A binder for this site has to solve several chemical problems at once. Lysines on a helix call for negative charge, aspartates in nearby loops call for hydrogen bonds or positive charge, and a glycine-rich loop offers backbone but almost no side chain to hold. Threaded between them are leucines and other nonpolar groups that reward greasy contact and punish stranded charge.

The target was an HNH endonuclease from an unclassified Arthrobacter, and the sequence used may be only one domain of it. HNH endonucleases are enzymes that cut DNA. The binder was a nanobody, a single antibody domain that makes most of its contacts through three loops, CDR1, CDR2 and CDR3. Every structure and every outcome described here is a prediction model's view of the interface, not a laboratory result. Residues are numbered sequentially along each chain.

Target sequence: MSKNTGFTKAQKIAITARDLDCVIHGAGGDCVGDLVHHHRKGRGHGGVKSRNRVANGLLVCSRWNDLVESMPDLAEQARMNGWKVRSDLEIDTRPVYIPRIGRFVYLDDEGHYTDLQHNIITSQEAA

Starting binder sequence: QVQLQESGGGLVQAGGSLRLSCAASGSDFSIFGGGWYRQAPGKEREFVATIYIDGLTIYADSVKGRFTISRDNAKNTVYLQMNSLKPEDTAVYYCAVNIMDLSGDVIVRYYWGQGTQVTVSS

In the starting model, the binder's CDR3 did much of the work. D105 formed a salt bridge with target K12, R109 formed another with target D34, and V108 lay against target T16 and L35 while pairing backbone to backbone with L35. M100 and V106 covered the nonpolar face of the target helix around I13. From CDR1, F32 covered target T16, A17 and L20. From CDR2, Y52 reached target L20, D21 and R100. The framework residues Y37 and F47 met the target's glycine-rich loop. This was the first parent sequence, and each step below was compared with the parent sequence of its moment.

The first step was D105->W, in the middle of CDR3. With this mutation, the binder was predicted to bind the target far more loosely, so the parent sequence stayed as it was. D105 had held target K12 through a salt bridge. For W105 the model found no placement it could trust. A likely reason is charge: tryptophan is large and neutral, and cannot replace an acid opposite a lysine.

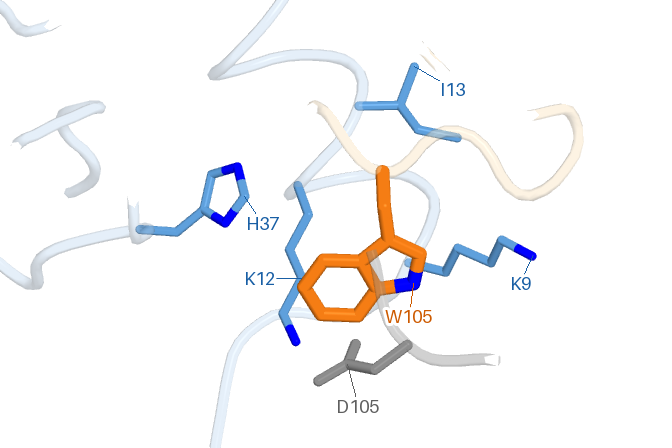
Close-up of D105->W laid onto the earlier design's pose, with the old side chain in gray, the new one in orange and target residues K9, K12, I13 and H37 in blue. Each close-up shows one of several predicted models, with close polar atoms joined by dashes; only those that persist from model to model count as bonds in the text.

The next step applied F32->W in CDR1. Binding was predicted to go down, and the mutation was not kept. F32 had covered target T16, A17 and L20; W32 kept A17 and L20 but lost T16. The whole pose moved, and I58 in CDR2 came to rest against target R100. The larger tryptophan ring may simply have been too bulky for this spot.

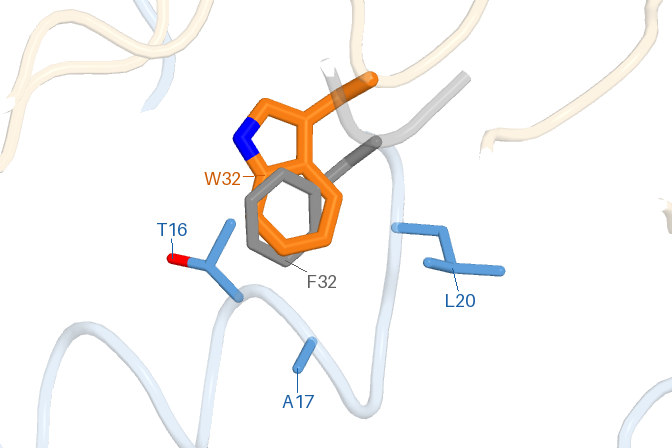
Close-up of F32->W, with target residues T16, A17 and L20.

Step three was Y110->N, near the end of CDR3. Incorporating it was predicted not to alter affinity, and the parent sequence was retained. Y110 had lain against target D21 and hydrogen-bonded to it. N110 had only marginal contact with target C31, G33 and L35. Elsewhere, the binder's N98 picked up a hydrogen bond to D21 and I58 met target A27. These new contacts may have offset what the tyrosine had supplied.

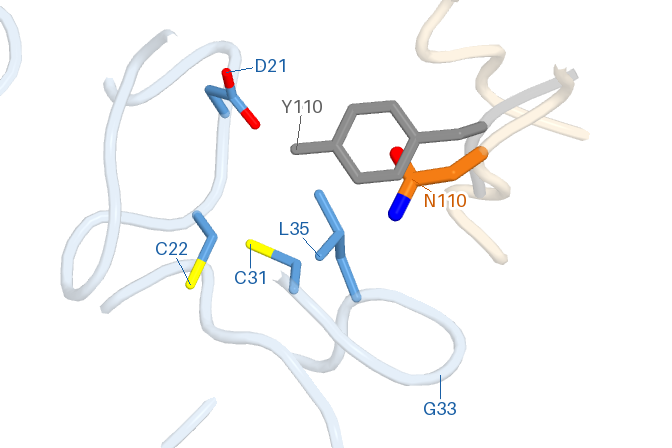
Close-up of Y110->N, with target residues D21, C22, C31, G33 and L35.

The fourth step was S103->G in CDR3. The variant's predicted affinity for the target decreased, and S103 remained. This serine had made no lasting contact with the target, and the model could not place G103 reliably, so the contacts do not explain the loss. Glycine makes a loop more flexible, which is one possible cause, but nothing here tests it.

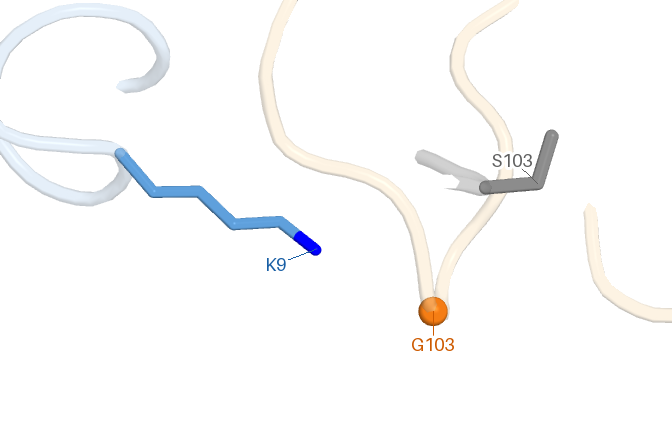
Close-up of S103->G laid onto the earlier design's pose, with target residue K9.

Next came Y52->R in CDR2. The mutated binder was predicted to bind the target more loosely, and Y52 stayed. The tyrosine had touched target L20, D21 and R100 and hydrogen-bonded to D21. R52 had no dependable position in the model. Arginine might have been expected to suit D21, but it would also have brought positive charge near R100 and given up an aromatic ring, which may be why it fared worse.

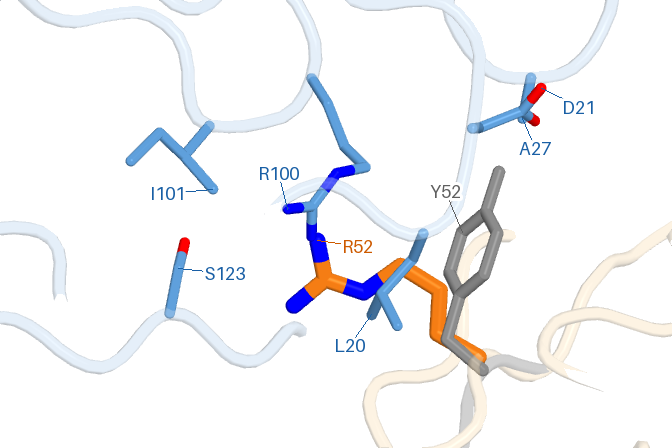
Close-up of Y52->R laid onto the earlier design's pose, with target residues L20, D21, A27, R100, I101 and S123.

The sixth step returned to position 110 with Y110->M. Binding was predicted to stay flat, and the parent sequence did not change. M110 made no lasting contact with the target, so the tyrosine's hold on D21 was gone. The pose shifted, I58 met target A27, and N98 exchanged its hydrogen bond to the backbone of target L20 for one to D21. As with asparagine at 110, N98 may have compensated by taking over the polar contact with D21.

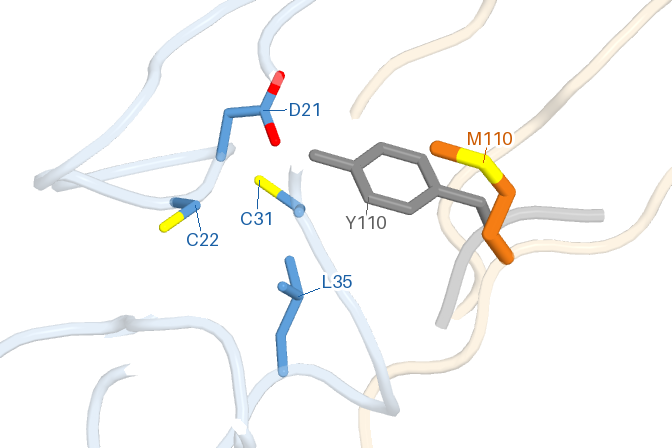
Close-up of Y110->M, with target residues D21, C22, C31 and L35.

Then D105->V was tried at the salt-bridge position. Incorporating it was predicted to reduce affinity by a large margin, and D105 was kept. The bridge to target K12 could not form, and the model gave no trustworthy position for V105. Valine is much smaller than tryptophan, yet both fared far worse here. What they share is the missing negative charge, which is the simplest inference.

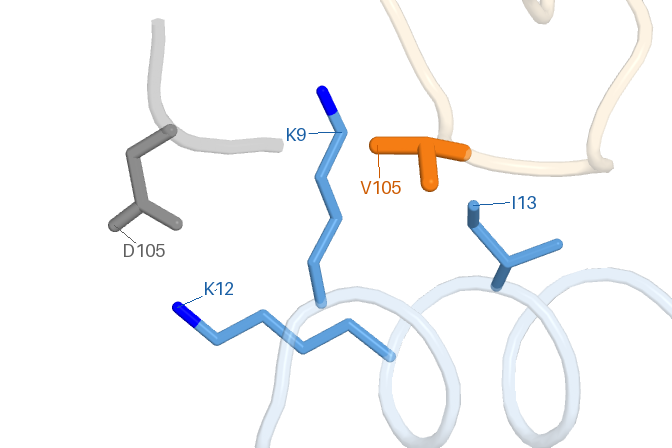
Close-up of D105->V laid onto the earlier design's pose, with target residues K9, K12 and I13.

The eighth step was G104->Y, beside D105 in CDR3. The variant's predicted affinity for the target decreased sharply, and the glycine stayed. G104 had only grazed target K9, and Y104 could not be placed with confidence. A glycine has no side chain to accommodate, so the probable difficulty was the bulk of the tyrosine.

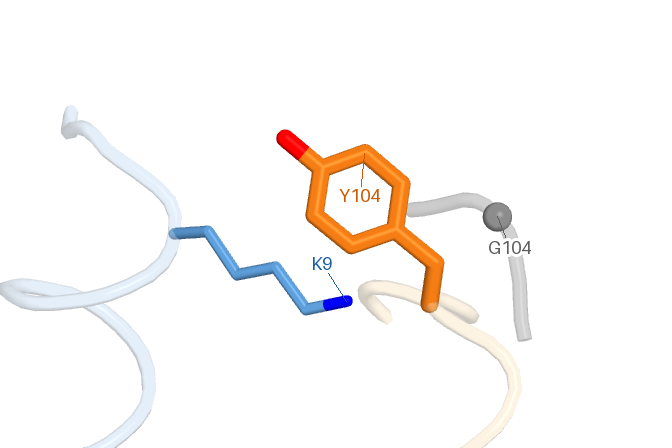
Close-up of G104->Y laid onto the earlier design's pose, with target residue K9.

The same position was tested again with G104->T. This binder, too, was predicted to bind the target far more loosely, and the parent sequence was unchanged. Once more, the slight contact with K9 gave way to a side chain the model could not locate. Threonine is far smaller than tyrosine, which suggests that this spot may have little tolerance for any side chain.

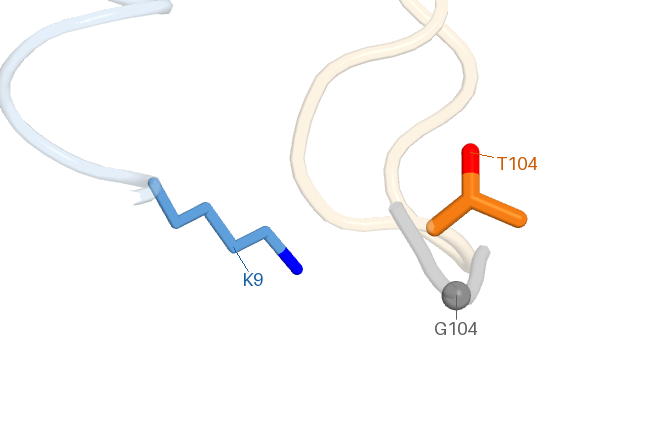
Close-up of G104->T laid onto the earlier design's pose, with target residue K9.

Step ten was N98->L, at the start of CDR3. Binding was predicted to go up by a large margin, and L98 became part of the parent sequence. N98 had used its side chain to hydrogen-bond to the backbone of target L20. L98 gave up that bond and instead lay against target D21 and L35. Leucine's nonpolar side chain is a natural partner for L35, and that contact may have been worth more than the single hydrogen bond.

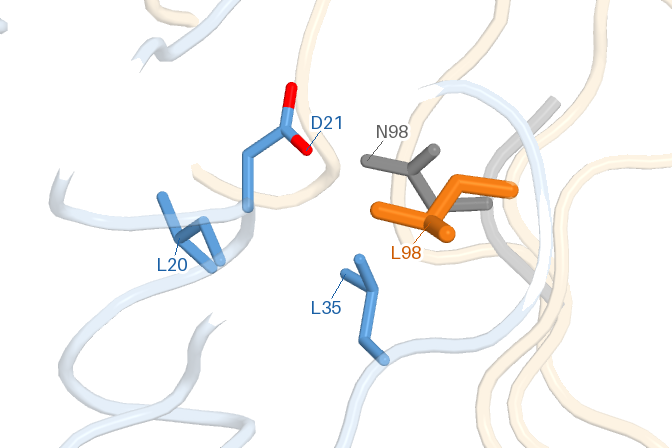
Close-up of N98->L, with target residues L20, D21 and L35.

With L98 in place, Y110->V was tried. Incorporating it was predicted to reduce affinity greatly, and Y110 was kept. In this parent sequence, Y110 touched target D21 and V32, hydrogen-bonded to D21, and paired backbone to backbone with target G33. V110 only skimmed target D34, and G104 lost its backbone hydrogen bond to K9. Asparagine and methionine had been tolerated here while N98 was present to bond with D21. L98 cannot do that, which may be why losing the tyrosine now cost so much, though valine itself could also be at fault.

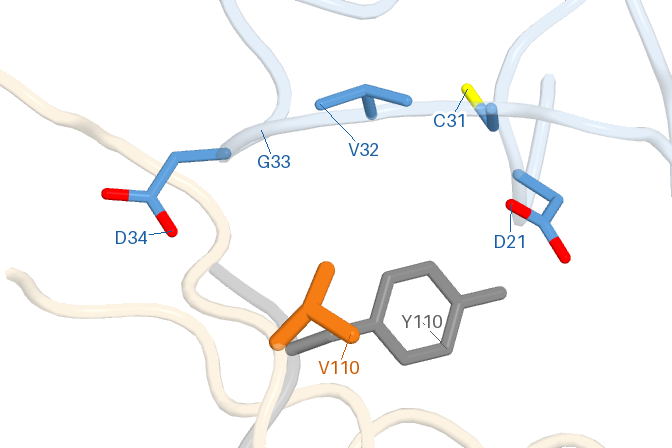
Close-up of Y110->V, with target residues D21, C31, V32, G33 and D34.

Position 32 in CDR1 came up again with F32->L. The variant's predicted affinity for the target increased, and L32 was carried forward. On paper it lost contacts: F32 had touched target T16, A17 and L20, while L32 touched T16 alone. Y52 did gain contact with target A27. The contacts therefore do not fully explain the gain. A smaller side chain may fit better here, which would agree with the poor showing of tryptophan.

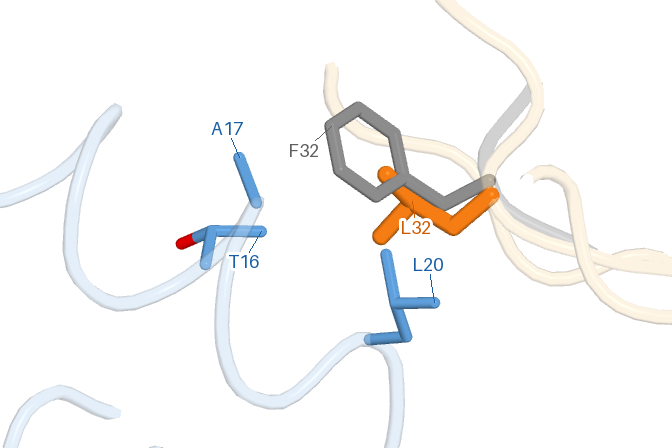
Close-up of F32->L, with target residues T16, A17 and L20.

The following step was L56->Y in CDR2. The mutated binder was predicted to bind the target just as the parent sequence did, so L56 stayed. L56 had rested on target R100. Y56 kept that contact, added A127, and hydrogen-bonded to the backbone of R100. D54 also gained a backbone hydrogen bond to target Q124, but Y52 lost its contact with A27. Gains and losses may have roughly cancelled.

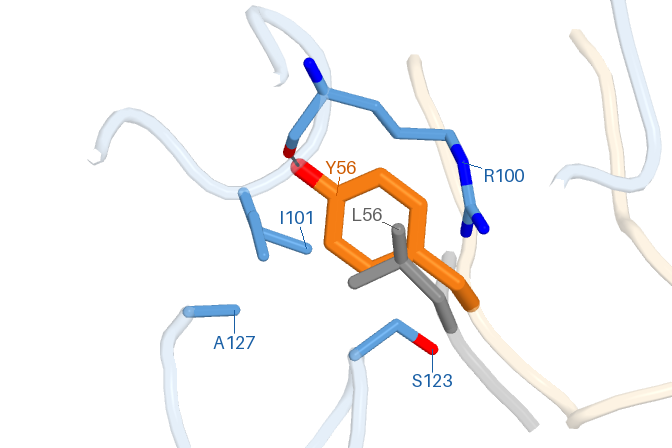
Close-up of L56->Y, with target residues R100, I101, S123 and A127.

D105->E then kept the acid but lengthened it. Binding was predicted to stay flat, and D105 was retained. The aspartate had both touched target K12 and formed a salt bridge with it; E105 preserved the bridge with less close contact. Set beside the failures of tryptophan and valine, this suggests that negative charge matters more here than the exact length of the side chain.

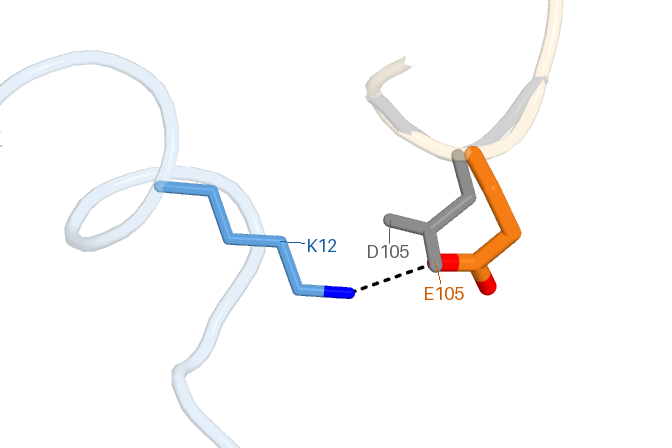
Close-up of D105->E, with target residue K12.

In CDR2, the next mutation was I58->F. Incorporating it was predicted to boost affinity, and F58 joined the parent sequence. I58 had only skimmed target A27 and R100, whereas F58 lay firmly against both. L32 regained target L20, Y37 hydrogen-bonded to the backbone of target G29, and D54 met target S123, while L56 let go of R100. The broad aromatic ring probably covered A27 and the arginine better than isoleucine could.

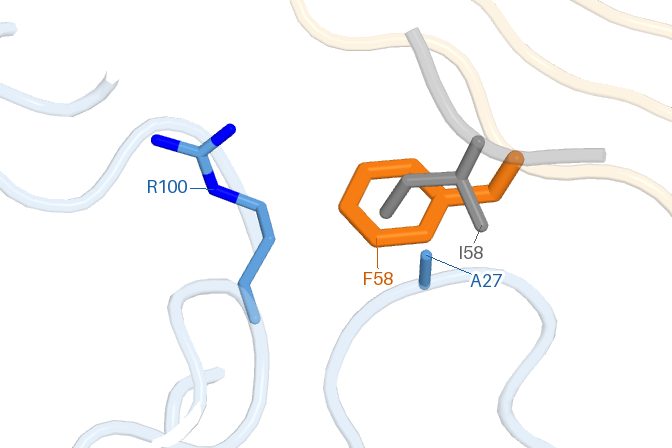
Close-up of I58->F, with target residues A27 and R100.

F58->Y tested whether a hydroxyl on that ring would help. The variant's predicted affinity for the target was maintained, and F58 stayed. Y58 kept the contacts with A27 and R100 and added a hydrogen bond to the backbone of R100, while V106 lost contact with target H37. The ring appears to be the useful feature, with the added polar group bringing no net benefit.

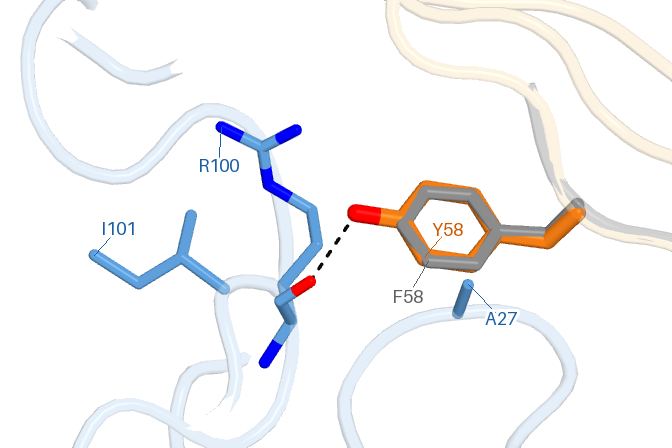
Close-up of F58->Y, with target residues A27, R100 and I101.

V108->E placed an acid in CDR3. The resulting binder was predicted to bind the target far more loosely, and V108 was kept. The valine had lain against target T16, L35 and L59, with its backbone paired to that of L35. The model could not settle E108 in any reliable position. A charged side chain is poorly suited to a place lined by two leucines, which probably accounts for the loss.

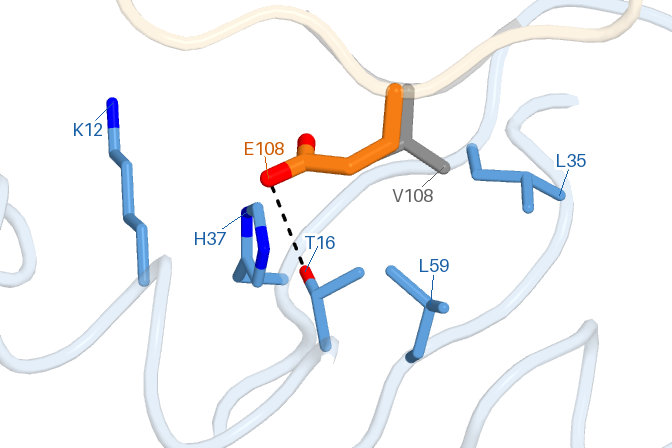
Close-up of V108->E, with target residues K12, T16, L35, H37 and L59.

G55->Y enlarged a small CDR2 residue. Binding was predicted to stay flat, and G55 remained. Both the glycine and the tyrosine only brushed target Q124. Y37 gained contact with target G28, but L32 lost L20 and V106 lost H37. The new ring seems to have found little to hold.

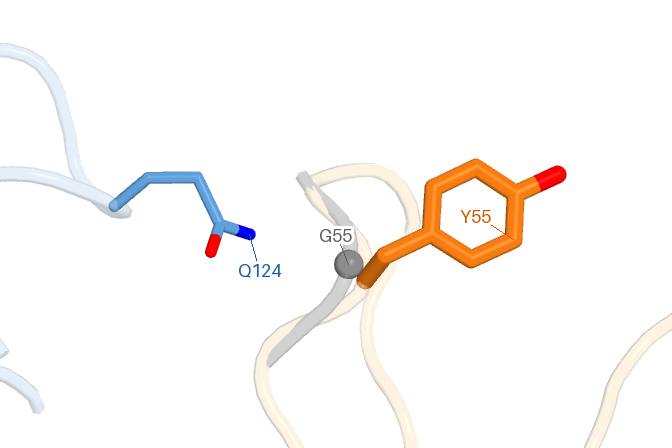
Close-up of G55->Y, with target residue Q124.

The best design overall was therefore the parent sequence carrying N98->L, F32->L and I58->F. It was predicted to bind far better than the starting binder, and the model was confident of its interface.

Final binder sequence: QVQLQESGGGLVQAGGSLRLSCAASGSDFSILGGGWYRQAPGKEREFVATIYIDGLTFYADSVKGRFTISRDNAKNTVYLQMNSLKPEDTAVYYCAVLIMDLSGDVIVRYYWGQGTQVTVSS

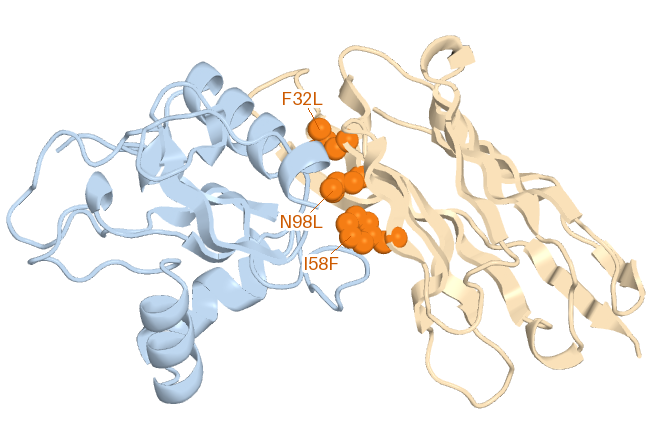
The whole final complex, with the target in pale blue, the binder in pale orange and the side chains that differ from the start shown as orange spheres.

Taken together, the predictions favor a binder that matches each part of this target with its own kind of chemistry. Opposite target K12, position 105 wants an acid: aspartate and glutamate were equivalent, while tryptophan and valine fared far worse. Next to it, position 104 should stay glycine, since both a large and a modest side chain were strongly disfavored. S103 is best left alone too, although its contacts do not say why.

Around target L35, the predictions favor nonpolar side chains: leucine at 98, and valine rather than glutamate at 108. Near target T16 and L20, position 32 favored leucine over phenylalanine, and phenylalanine over tryptophan. Against target A27 and R100, position 58 wants an aromatic ring, with or without a hydroxyl.

Target D21 is best met by tyrosines. Y52 outperformed arginine, and Y110 is the safer choice once leucine occupies 98, though its replacements were not all tested in the same parent sequence. Positions 55 and 56 look more permissive, as tyrosine neither helped nor hurt at either. In the final model, R109 also bridges target D34, while D54 bridges target R100 and bonds with S123; neither was mutated, so their importance is inferred from contacts alone.

What to avoid, on this evidence, is losing the acid at 105, adding bulk at 104, or placing charge among the leucines. Counting contacts is not enough, either: leucine at 32 touched less of the target than phenylalanine and was still predicted to bind better.